# Reading a minibinder's interface with thioredoxin peroxidase

The target, a thioredoxin peroxidase from Gammaproteobacteria: MQNTKLLAGKTFPTIELTNATGATANLVTDSDRWSLIVVYRGYHCPICLKYLNKLEDYTEKLDSLNIDVVAASADTPEQLIKMQEKGLEVSFPVLTGLTLDHMKTLGLYISDPMSDSETDHAFAEPGLFLVNPEGKTVMIEIANAPFIRPDLEQLVSGIEFVFEKDYPIRGTHQY

The starting design, a minibinder of 76 residues: SREQRIAELQKMLLAINELVPELKRTIIRAKGQMKKTGGKARAKYQAIYDKAQRDLVLAQGVSAVLFEALDIAEAQ

Co-folded model of the target and the binder:
């Protein structure tokens, strides 16, 4: 199956996950708020841990902008416990069980583990998406390395600019 | 059995470690509302904030105890 590019300005795909205790959750908030969706590699990624913890520094600002944050990976609930033991301390939901089909739908790069000691499953490389209350994809960042991620200060400042100026969704030329 | 005890501890950890972020979100939202409101409305959000702070301290304590118990069980 060909990996298709996620389209800016179109409806963000429906992706429902089961949280660690068995309840279902969507990547897009079911409220009238914006969704900032952060896909990360997994507990085996120290750079991912630092990024998620740094994102917590912005959650008060993001809440004031009516933005809900969610993170997701292909990890199991038991692997999320390991991430928490390593110091994950965030207020936003961190969802588990992102599937290969979900990753393909989002257009994410997918890596196999380099060894059995890295992790025991394929996982998504970084992704970040901003979705508006109408369910349209406004910002898209997809990378193939854990150290290629949006600078959070610049990202939040850019979101503020978009809100202040009613800046239009860019990158909508289909091809 | 050791496997059953580990599984029970992991189940409890998953539950408590889902509650902790929820309490943090409640604190964030209440704090934001206190900046926007006054009078009785602000007092309502202050009460929500205070309760969530107390609950968070308790939940974090439970989480720490469960992680220690898990370490002990896994070392056996």
């Amino acid at each position: 199956m060909q990996n298709t590019k996620l389209l800016a300005g179109k409806t963000f795909p429906t992706i429902e996950l089961t949280n660690a205790t068995g309840a279902t959750a969507n990547l897009v908030t079911d409220s009238d708020r914006w969704s900032l969706i952060v896909v990360y590699r997994g507990y085996h990624c120290p750079i991912c841990l630092k990024y998620l913890n740094k994102l917590e520094d912005y959650t008060e600002k993001l809440d004031s902008l009516n933005i809900d944050v969610v993170a997701a990976s292909a990890d199991t609930p038991e692997q999320l416990i390991k991430m928490q033991e390593k110091g994950l301390e965030v207020s936003f939901p961190v969802l588990t069980g992102l599937t290969l089909d979900h990753m393909k739908t989002l257009g994410l790069y997918i890596s196999d583990p380099m060894s059995d000691s890295e992790t025991d499953h394929a996982f998504a490389e970084p992704g970040l998406f901003l979705v508006n209350p109408e369910g349209k994809t406004v910002m898209i960042e997809i990378a193939n390395a854990p150290f290629i991620r949006p600078d959070l200060e610049q990202l939040v400042s850019g979101i503020e600019f978009v809100f202040e100026k009613d800046y239009p969704i860019r990158g909508t030329h289909q091809y | 059995s050791r496997e059953q005890r580990i599984a029970e501890l992991q189940k409890m950890l998953l539950a408590i470690n889902e509650l902790v972020p929820e309490l943090k979100r409640t604190i964030i939202r209440a704090k934001g509302q206190m900046k926007k409101t006054g009078g009785k409305a602000r007092a309502k959000y202050q009460a929500i904030y205070d309760k969530a702070q107390r609950d968070l301290v308790l939940a974090q304590g439970v989480s720490a105890v469960l992680f220690e118990a898990l370490d002990i069980a896994e070392a056996q």

Every structure and binding effect described here was predicted by computation, and none was measured.

The site on the target spanned two helical patches and the nearby loops and strands. One patch offered hydrophobic I81 beside Q84 and E85, while the other carried acidic E60 and D63. Between them lay the loop from E89 to P93, with N19, A20 and T21 along one edge.

The binder laid its first helix across this surface, from Q10 and L14 at the target's I81 to I28, R29 and K31 at the acidic patch. Its second helix contributed F67. A script chose the mutations, and each mutant was built on the running best and compared with it.

## Around the target's I81 and E89

Q10I+S63R produced tighter predicted binding than the starting design. Binder Q10 had rested against the target's I81, whereas isoleucine only grazed I81 and E78. On the second helix, S63 had lacked a steady partner, but the longer, positive arginine formed a salt bridge to the target's E89. Binder K24 also paired with E89, and F67 gained contact with the target's Q84. Charge pairing may have helped, though neither mutation was tested alone. This mutant became the running best.

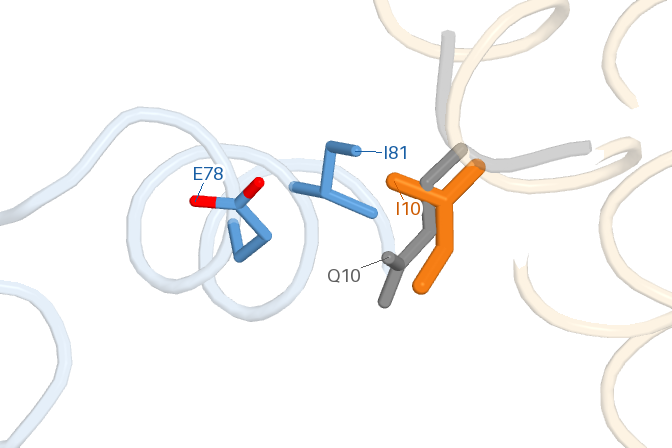
Q10I near the target's E78 and I81, with the old side chain in gray, the new one in orange and target residues in blue. These views use one predicted model apiece and draw its polar contacts as dashes; the text goes by what most predictions agree on, which may be fewer bonds.

Per the model, binding fell sharply after L13F+R29Q. Binder L13 had leaned on the target's I81, and R29 had formed salt bridges to its D63 and D68, despite lying near its positive R33. The mutant could not be placed reliably, so there were no new contacts to read. Lost charge pairing and crowding by the phenylalanine ring were both plausible causes, and the pair was dropped.

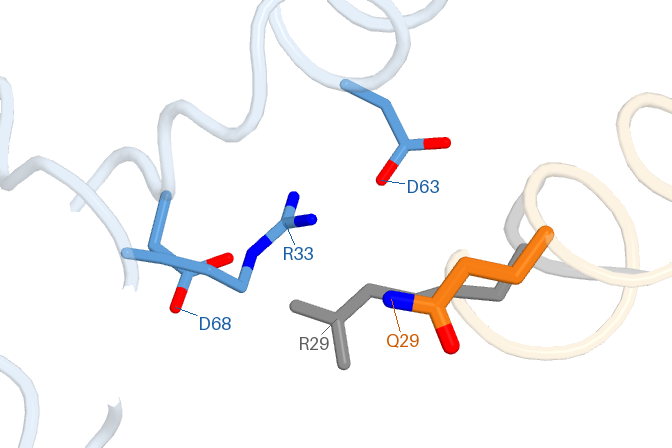
R29Q with the target's R33, D63 and D68.

## The target's acidic helix and S91 loop

As a variant of the running best, P21A+I28F was predicted to bind about equally well. Alanine kept proline's contact with the target's S91. Phenylalanine lay against the target's E60 and D63, as isoleucine had, and also reached T59. Meanwhile, binder E18 and R25 lost their packing against the target's N19 and P93, respectively. Gains and losses may have cancelled, and neither mutation was kept.

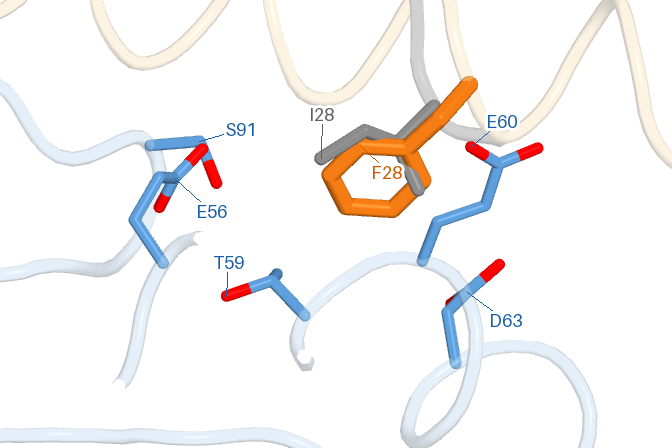
I28F with the target's E56, T59, E60, D63 and S91.

Given R25A+I28V, the binder was expected to bind worse. Its R25 had hydrogen-bonded to the backbone of the target's S91 and lain along S91 and P93; alanine kept only the packing against S91. Valine still met the target's E60 and D63, but the salt bridges from binder K24 to E89 and from binder R29 to D63 disappeared. Removing arginine's reach and hydrogen bond donors seemed the likelier cost, although the smaller valine could have contributed. The running best stood.

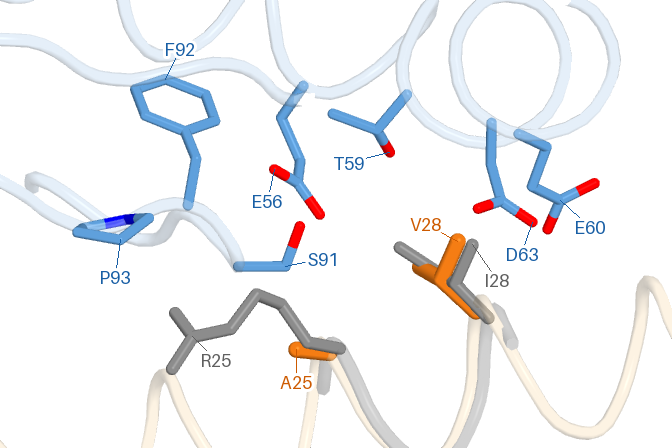
R25A+I28V with the target's E60, D63, S91 and P93 among the surrounding residues.

After I28F+Q60N, the binder was predicted to hold on far more loosely. This time the ring met the target's T59, E60 and S91, leaving D63. Binder Q60 had just brushed the target's E89, and the shorter asparagine had no lasting contact. Binder K24 also let go of E89, and R25 no longer lay against the target's S91. Since I28F had been tolerated alongside P21A, the ring alone was an incomplete explanation. Both mutations were discarded.

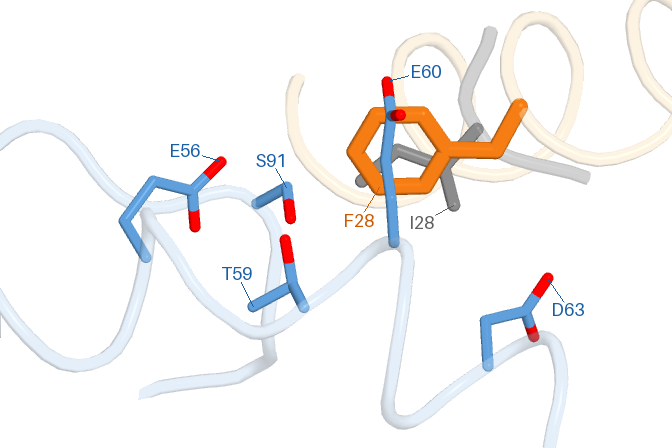
I28F among the target's E56, T59, E60, D63 and S91.

P21N+I28R produced looser modelled binding than the running best. Asparagine stayed against the target's S91. Arginine covered the target's T59, E60 and D63 and hydrogen-bonded to S91, but formed no salt bridge despite its acidic surroundings. Binder K35 did pair with E60, while K31 and E18 lost some packing. These mixed changes did not clearly explain the decline, and the mutant was set aside.

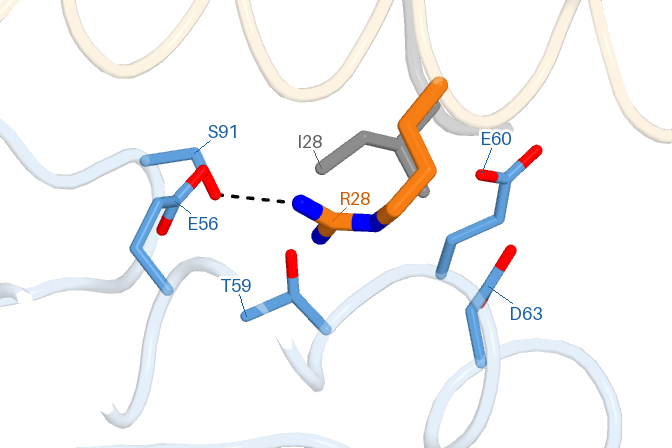
I28R with the target's E56, T59, E60, D63 and S91.

## Both ends of the site and the loop between

In the model, R29W+F67N sent binding steeply downward. Neutral, bulky tryptophan found no stable partner, giving up arginine's salt bridges to the target's D63 and D68. At the other end, binder F67 had covered the target's I81, Q84 and E85, whereas the small, polar asparagine reached only E85. Either loss could have mattered, and a new hydrogen bond from binder Q60 to the target's E89 evidently did not compensate. Neither mutation went forward.

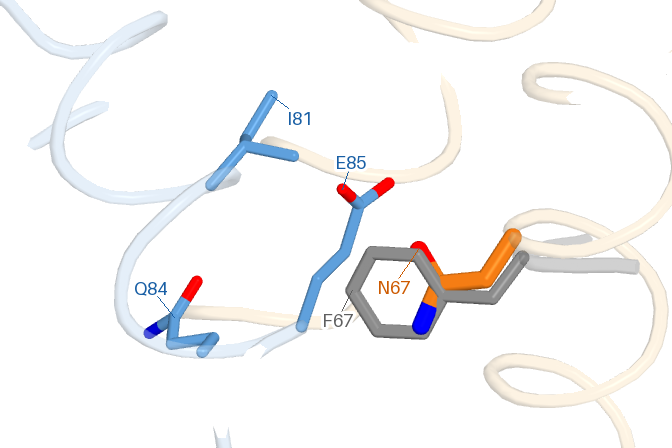
F67N with the target's I81, Q84 and E85.

The I10R+P21Q variant was a stronger predicted binder than the running best. Arginine settled against the target's I81, which isoleucine had only skimmed, and glutamine kept proline's contact with the target's S91. Arginine's long hydrocarbon stem can cover a hydrophobic neighbor while its charge stays in water. Replacing proline also restores a backbone hydrogen bond donor within the helix, although the earlier mutants carrying P21A and P21N had brought no gain. The pair was carried forward as the new running best.

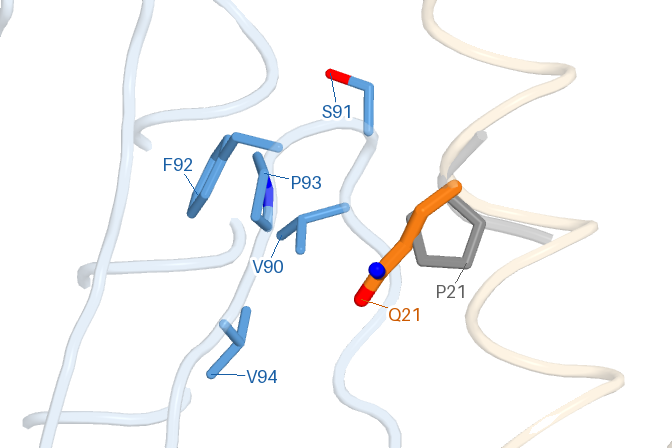
P21Q with the target's V90, S91, F92, P93 and V94.

## The target's E89 and its neighbors

With I28H+R63K, the binder was expected to bind much worse. Its I28 had been nestled against the target's T59, E60 and D63, but the flatter, more polar histidine made only glancing contacts in that area. Lysine kept the charge of binder R63 without keeping its salt bridge to the target's E89, and binder K24 lost E89 too. A new pairing between binder R10 and the target's E78 did not rescue the mutant, which was dropped.

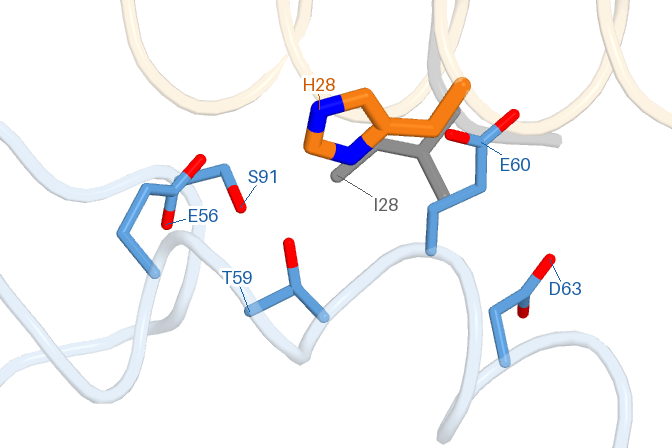
I28H with the target's E56, T59, E60, D63 and S91.

After S1N+R63S, predicted binding was much as before. Binder position 1 had no steady contact with either side chain. Serine at 63 gave up the salt bridge to the target's E89, and binder K24 again lost its own. Those pairings therefore looked dispensable in this background, which pointed to histidine as the likelier problem in the previous mutant. The running best was unchanged and retained R63.

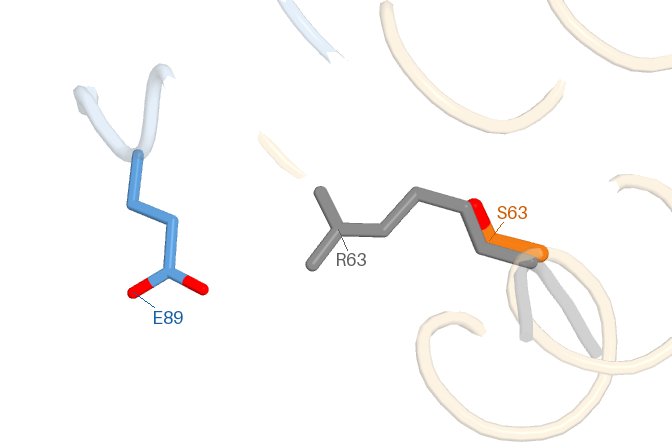
R63S with the target's E89.

Q21V+K24Y produced far looser computed binding. Valine kept contact with the target's S91 and added F92, while tyrosine replaced lysine's salt bridge to the target's E89 with a hydrogen bond. Nearby, binder R25 lost its packing and backbone hydrogen bond at S91. A branched valine and a bulky ring may have disturbed how the helix sat on the loop, but their effects could not be separated. The mutant was not kept.

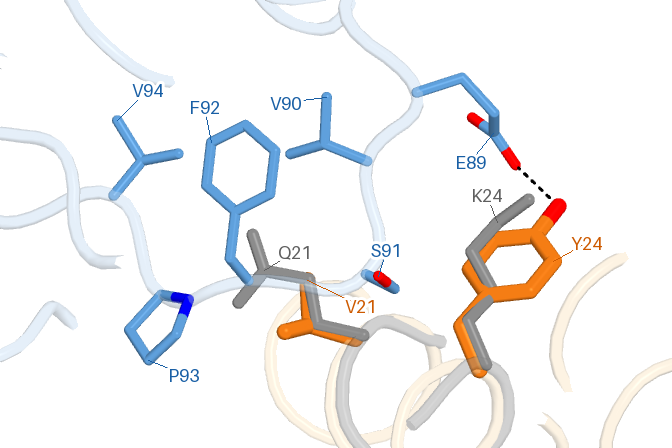
Q21V+K24Y with the target's residues E89 through V94.

## Across from the target's I81 and E85

According to the model, binding moved upward with F67Y+E74K. Binder E74 had made no steady contact, whereas lysine formed a salt bridge to the target's E85. Tyrosine stayed against E85 but lost phenylalanine's contact with the target's Q84. Binder R10 also paired with E85, and binder D71 no longer sat close to that like charge. Better charge matching was a reasonable explanation, though tyrosine's share remained unknown. This mutant became the running best.

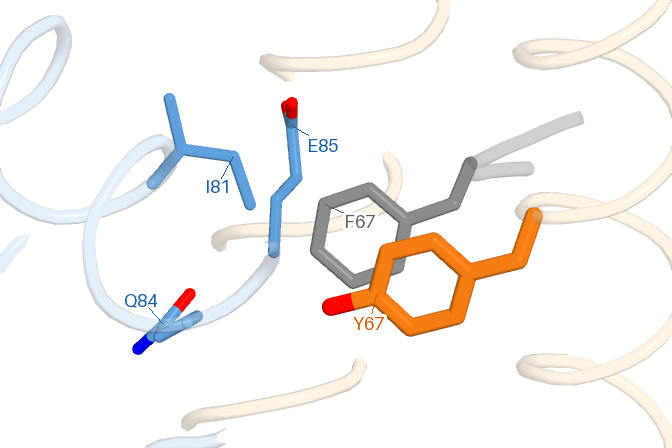
F67Y with the target's I81, Q84 and E85.

As a variant of that design, R10V+Q21F was a much weaker binder in the prediction. Short, neutral valine lost arginine's salt bridge to the target's E85 and scarcely reached E78 and I81. Phenylalanine touched the target's V90 as well as S91, but binder R25 came away from the target's F92, and binder L70 from E85. Lost reach and charge at position 10 may have combined with an awkward ring at the loop. Both mutations were rejected.

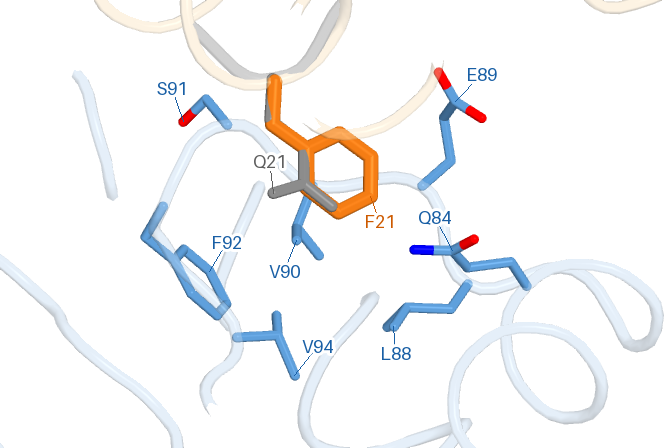
Q21F with nearby target residues, including V90, S91 and F92.

Given R10L+I28L, the binder was expected to bind less well. Leucine at 10 preserved contact with the target's I81 but could not pair with E85. Leucine at 28 met the same target residues as isoleucine. At the loop, binder Q21 took over R25's hydrogen bond to the target's S91 backbone, while at the edge binder E18 lost its bond to the target's A20 backbone. The missing charge was one plausible cause, and the running best stayed in place.

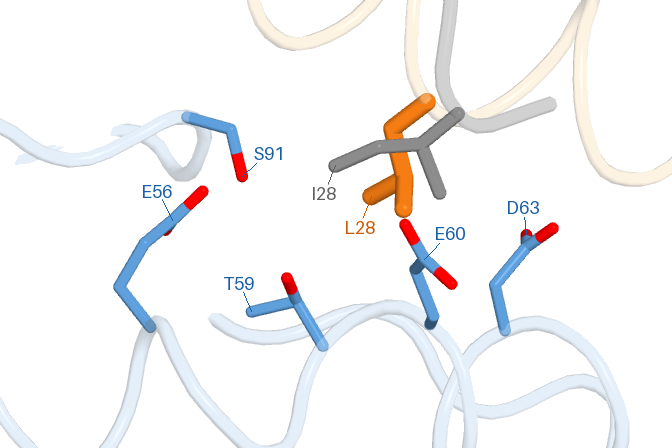
I28L with the target's E56, T59, E60, D63 and S91.

## The edge at the target's N19, A20 and T21

After R10M+A15L, the modelled binder held on more loosely. Methionine lay against the target's E78 and I81, and leucine made fuller contact with the target's T21 than alanine had. However, the salt bridge from position 10 to E85 was gone, binder E18 left the target's A20, and binder L70 left E85. Added hydrophobic contact apparently could not make up for these losses, so the pair was dropped.

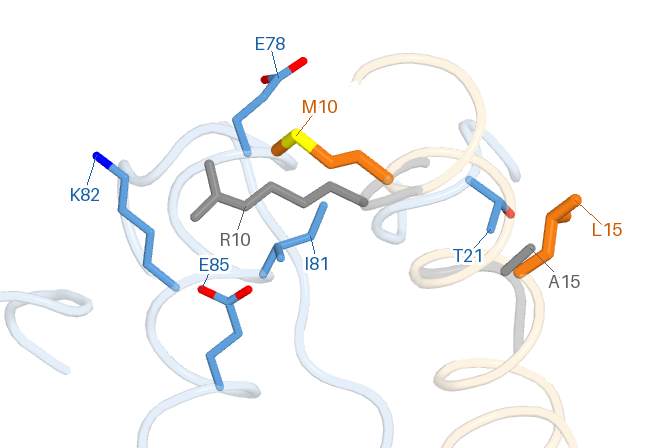
R10M+A15L with the target's T21, E78, I81, K82 and E85.

E18Q+K36N produced roughly equivalent predicted binding. Glutamine remained against the target's N19 and T21 but lost glutamate's hydrogen bonds to N19 and the A20 backbone. Binder K36 had only grazed the target's S64 and N66, so asparagine had little to lose. Binder Q21 again replaced R25 at the target's S91 backbone, and R25 paired with the target's D68, perhaps offsetting the losses. The running best was retained.

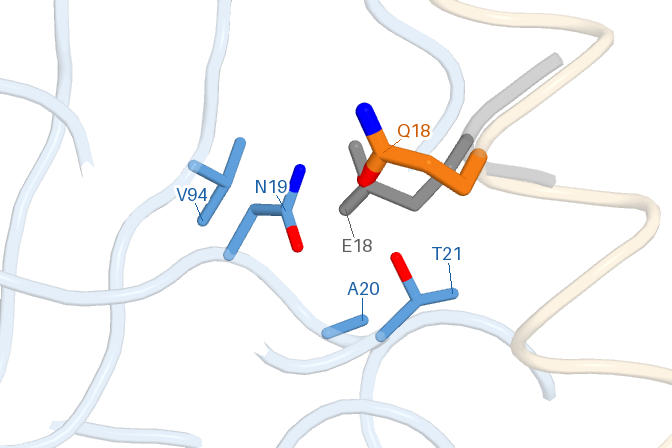
E18Q with the target's N19, A20, T21 and V94.

Per the model, A15V+Q46R moved binding neither clearly up nor down. Valine sat more fully against the target's T21 than alanine had, while binder position 46 made no steady contact before or after. Binder E18 lost its hydrogen bond to the target's A20 backbone, and K31 regained packing against the target's E60. These small exchanges seemed to balance, and neither mutation was adopted.

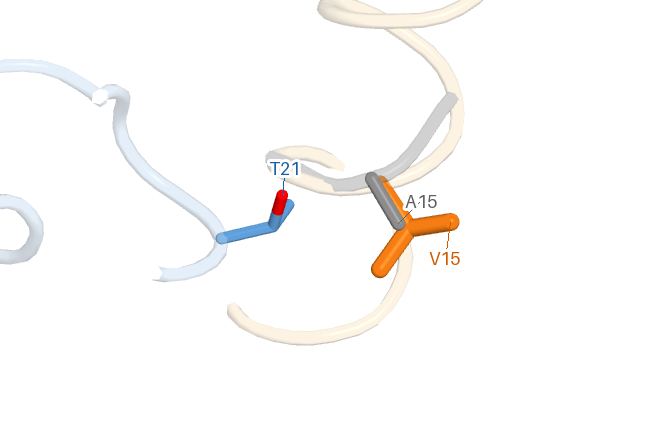
A15V with the target's T21.

## The whole interface

The best design overall carried Q10R+P21Q+S63R+F67Y+E74K relative to the start. It was predicted to bind far better than the starting design, and its interface was modelled with confidence.

Its sequence: SREQRIAELRKMLLAINELVQELKRTIIRAKGQMKKTGGKARAKYQAIYDKAQRDLVLAQGVRAVLYEALDIAKAQ

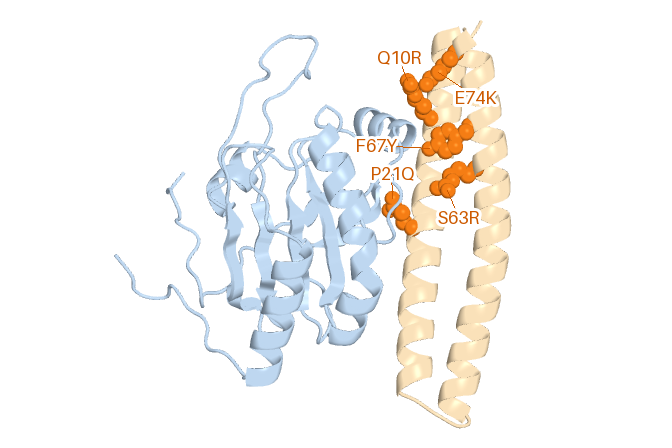
The final complex, with the target in pale blue, the binder in pale orange and side chains that differ from the start as orange spheres.

The predictions favored long, positive side chains facing this target's acidic residues. Binder R10 both covered the target's I81 and joined K74 in pairing with E85. Binder R29 paired with the target's D63 and D68, and K31 with E60. Binder K24 and R63 paired with the target's E89, although those salt bridges could be lost with little predicted effect.

Around those charges, the favored design used isoleucine at 28 against the acidic helix, glutamine at 21 and arginine at 25 along the S91 loop, and an aromatic ring at 67 beside L70. Hydrophobic L14 covered the target's A20, P77 and I81, and polar N17 hydrogen-bonded to its Q84, but neither was varied. Binder positions 1, 18, 36 and 46 tolerated the substitutions tried, and position 15 tolerated valine.

Because mutations came in pairs, the cautions are inferences. The predictions argued against exchanging R10 for a hydrophobic residue, removing the arginines at 25 or 29, shrinking the ring at 67 to a small polar group, and placing aromatic rings at 21 or 24. At position 28, they favored keeping a compact hydrophobic side chain despite the acidic surroundings, since no mutant that replaced isoleucine there improved predicted binding.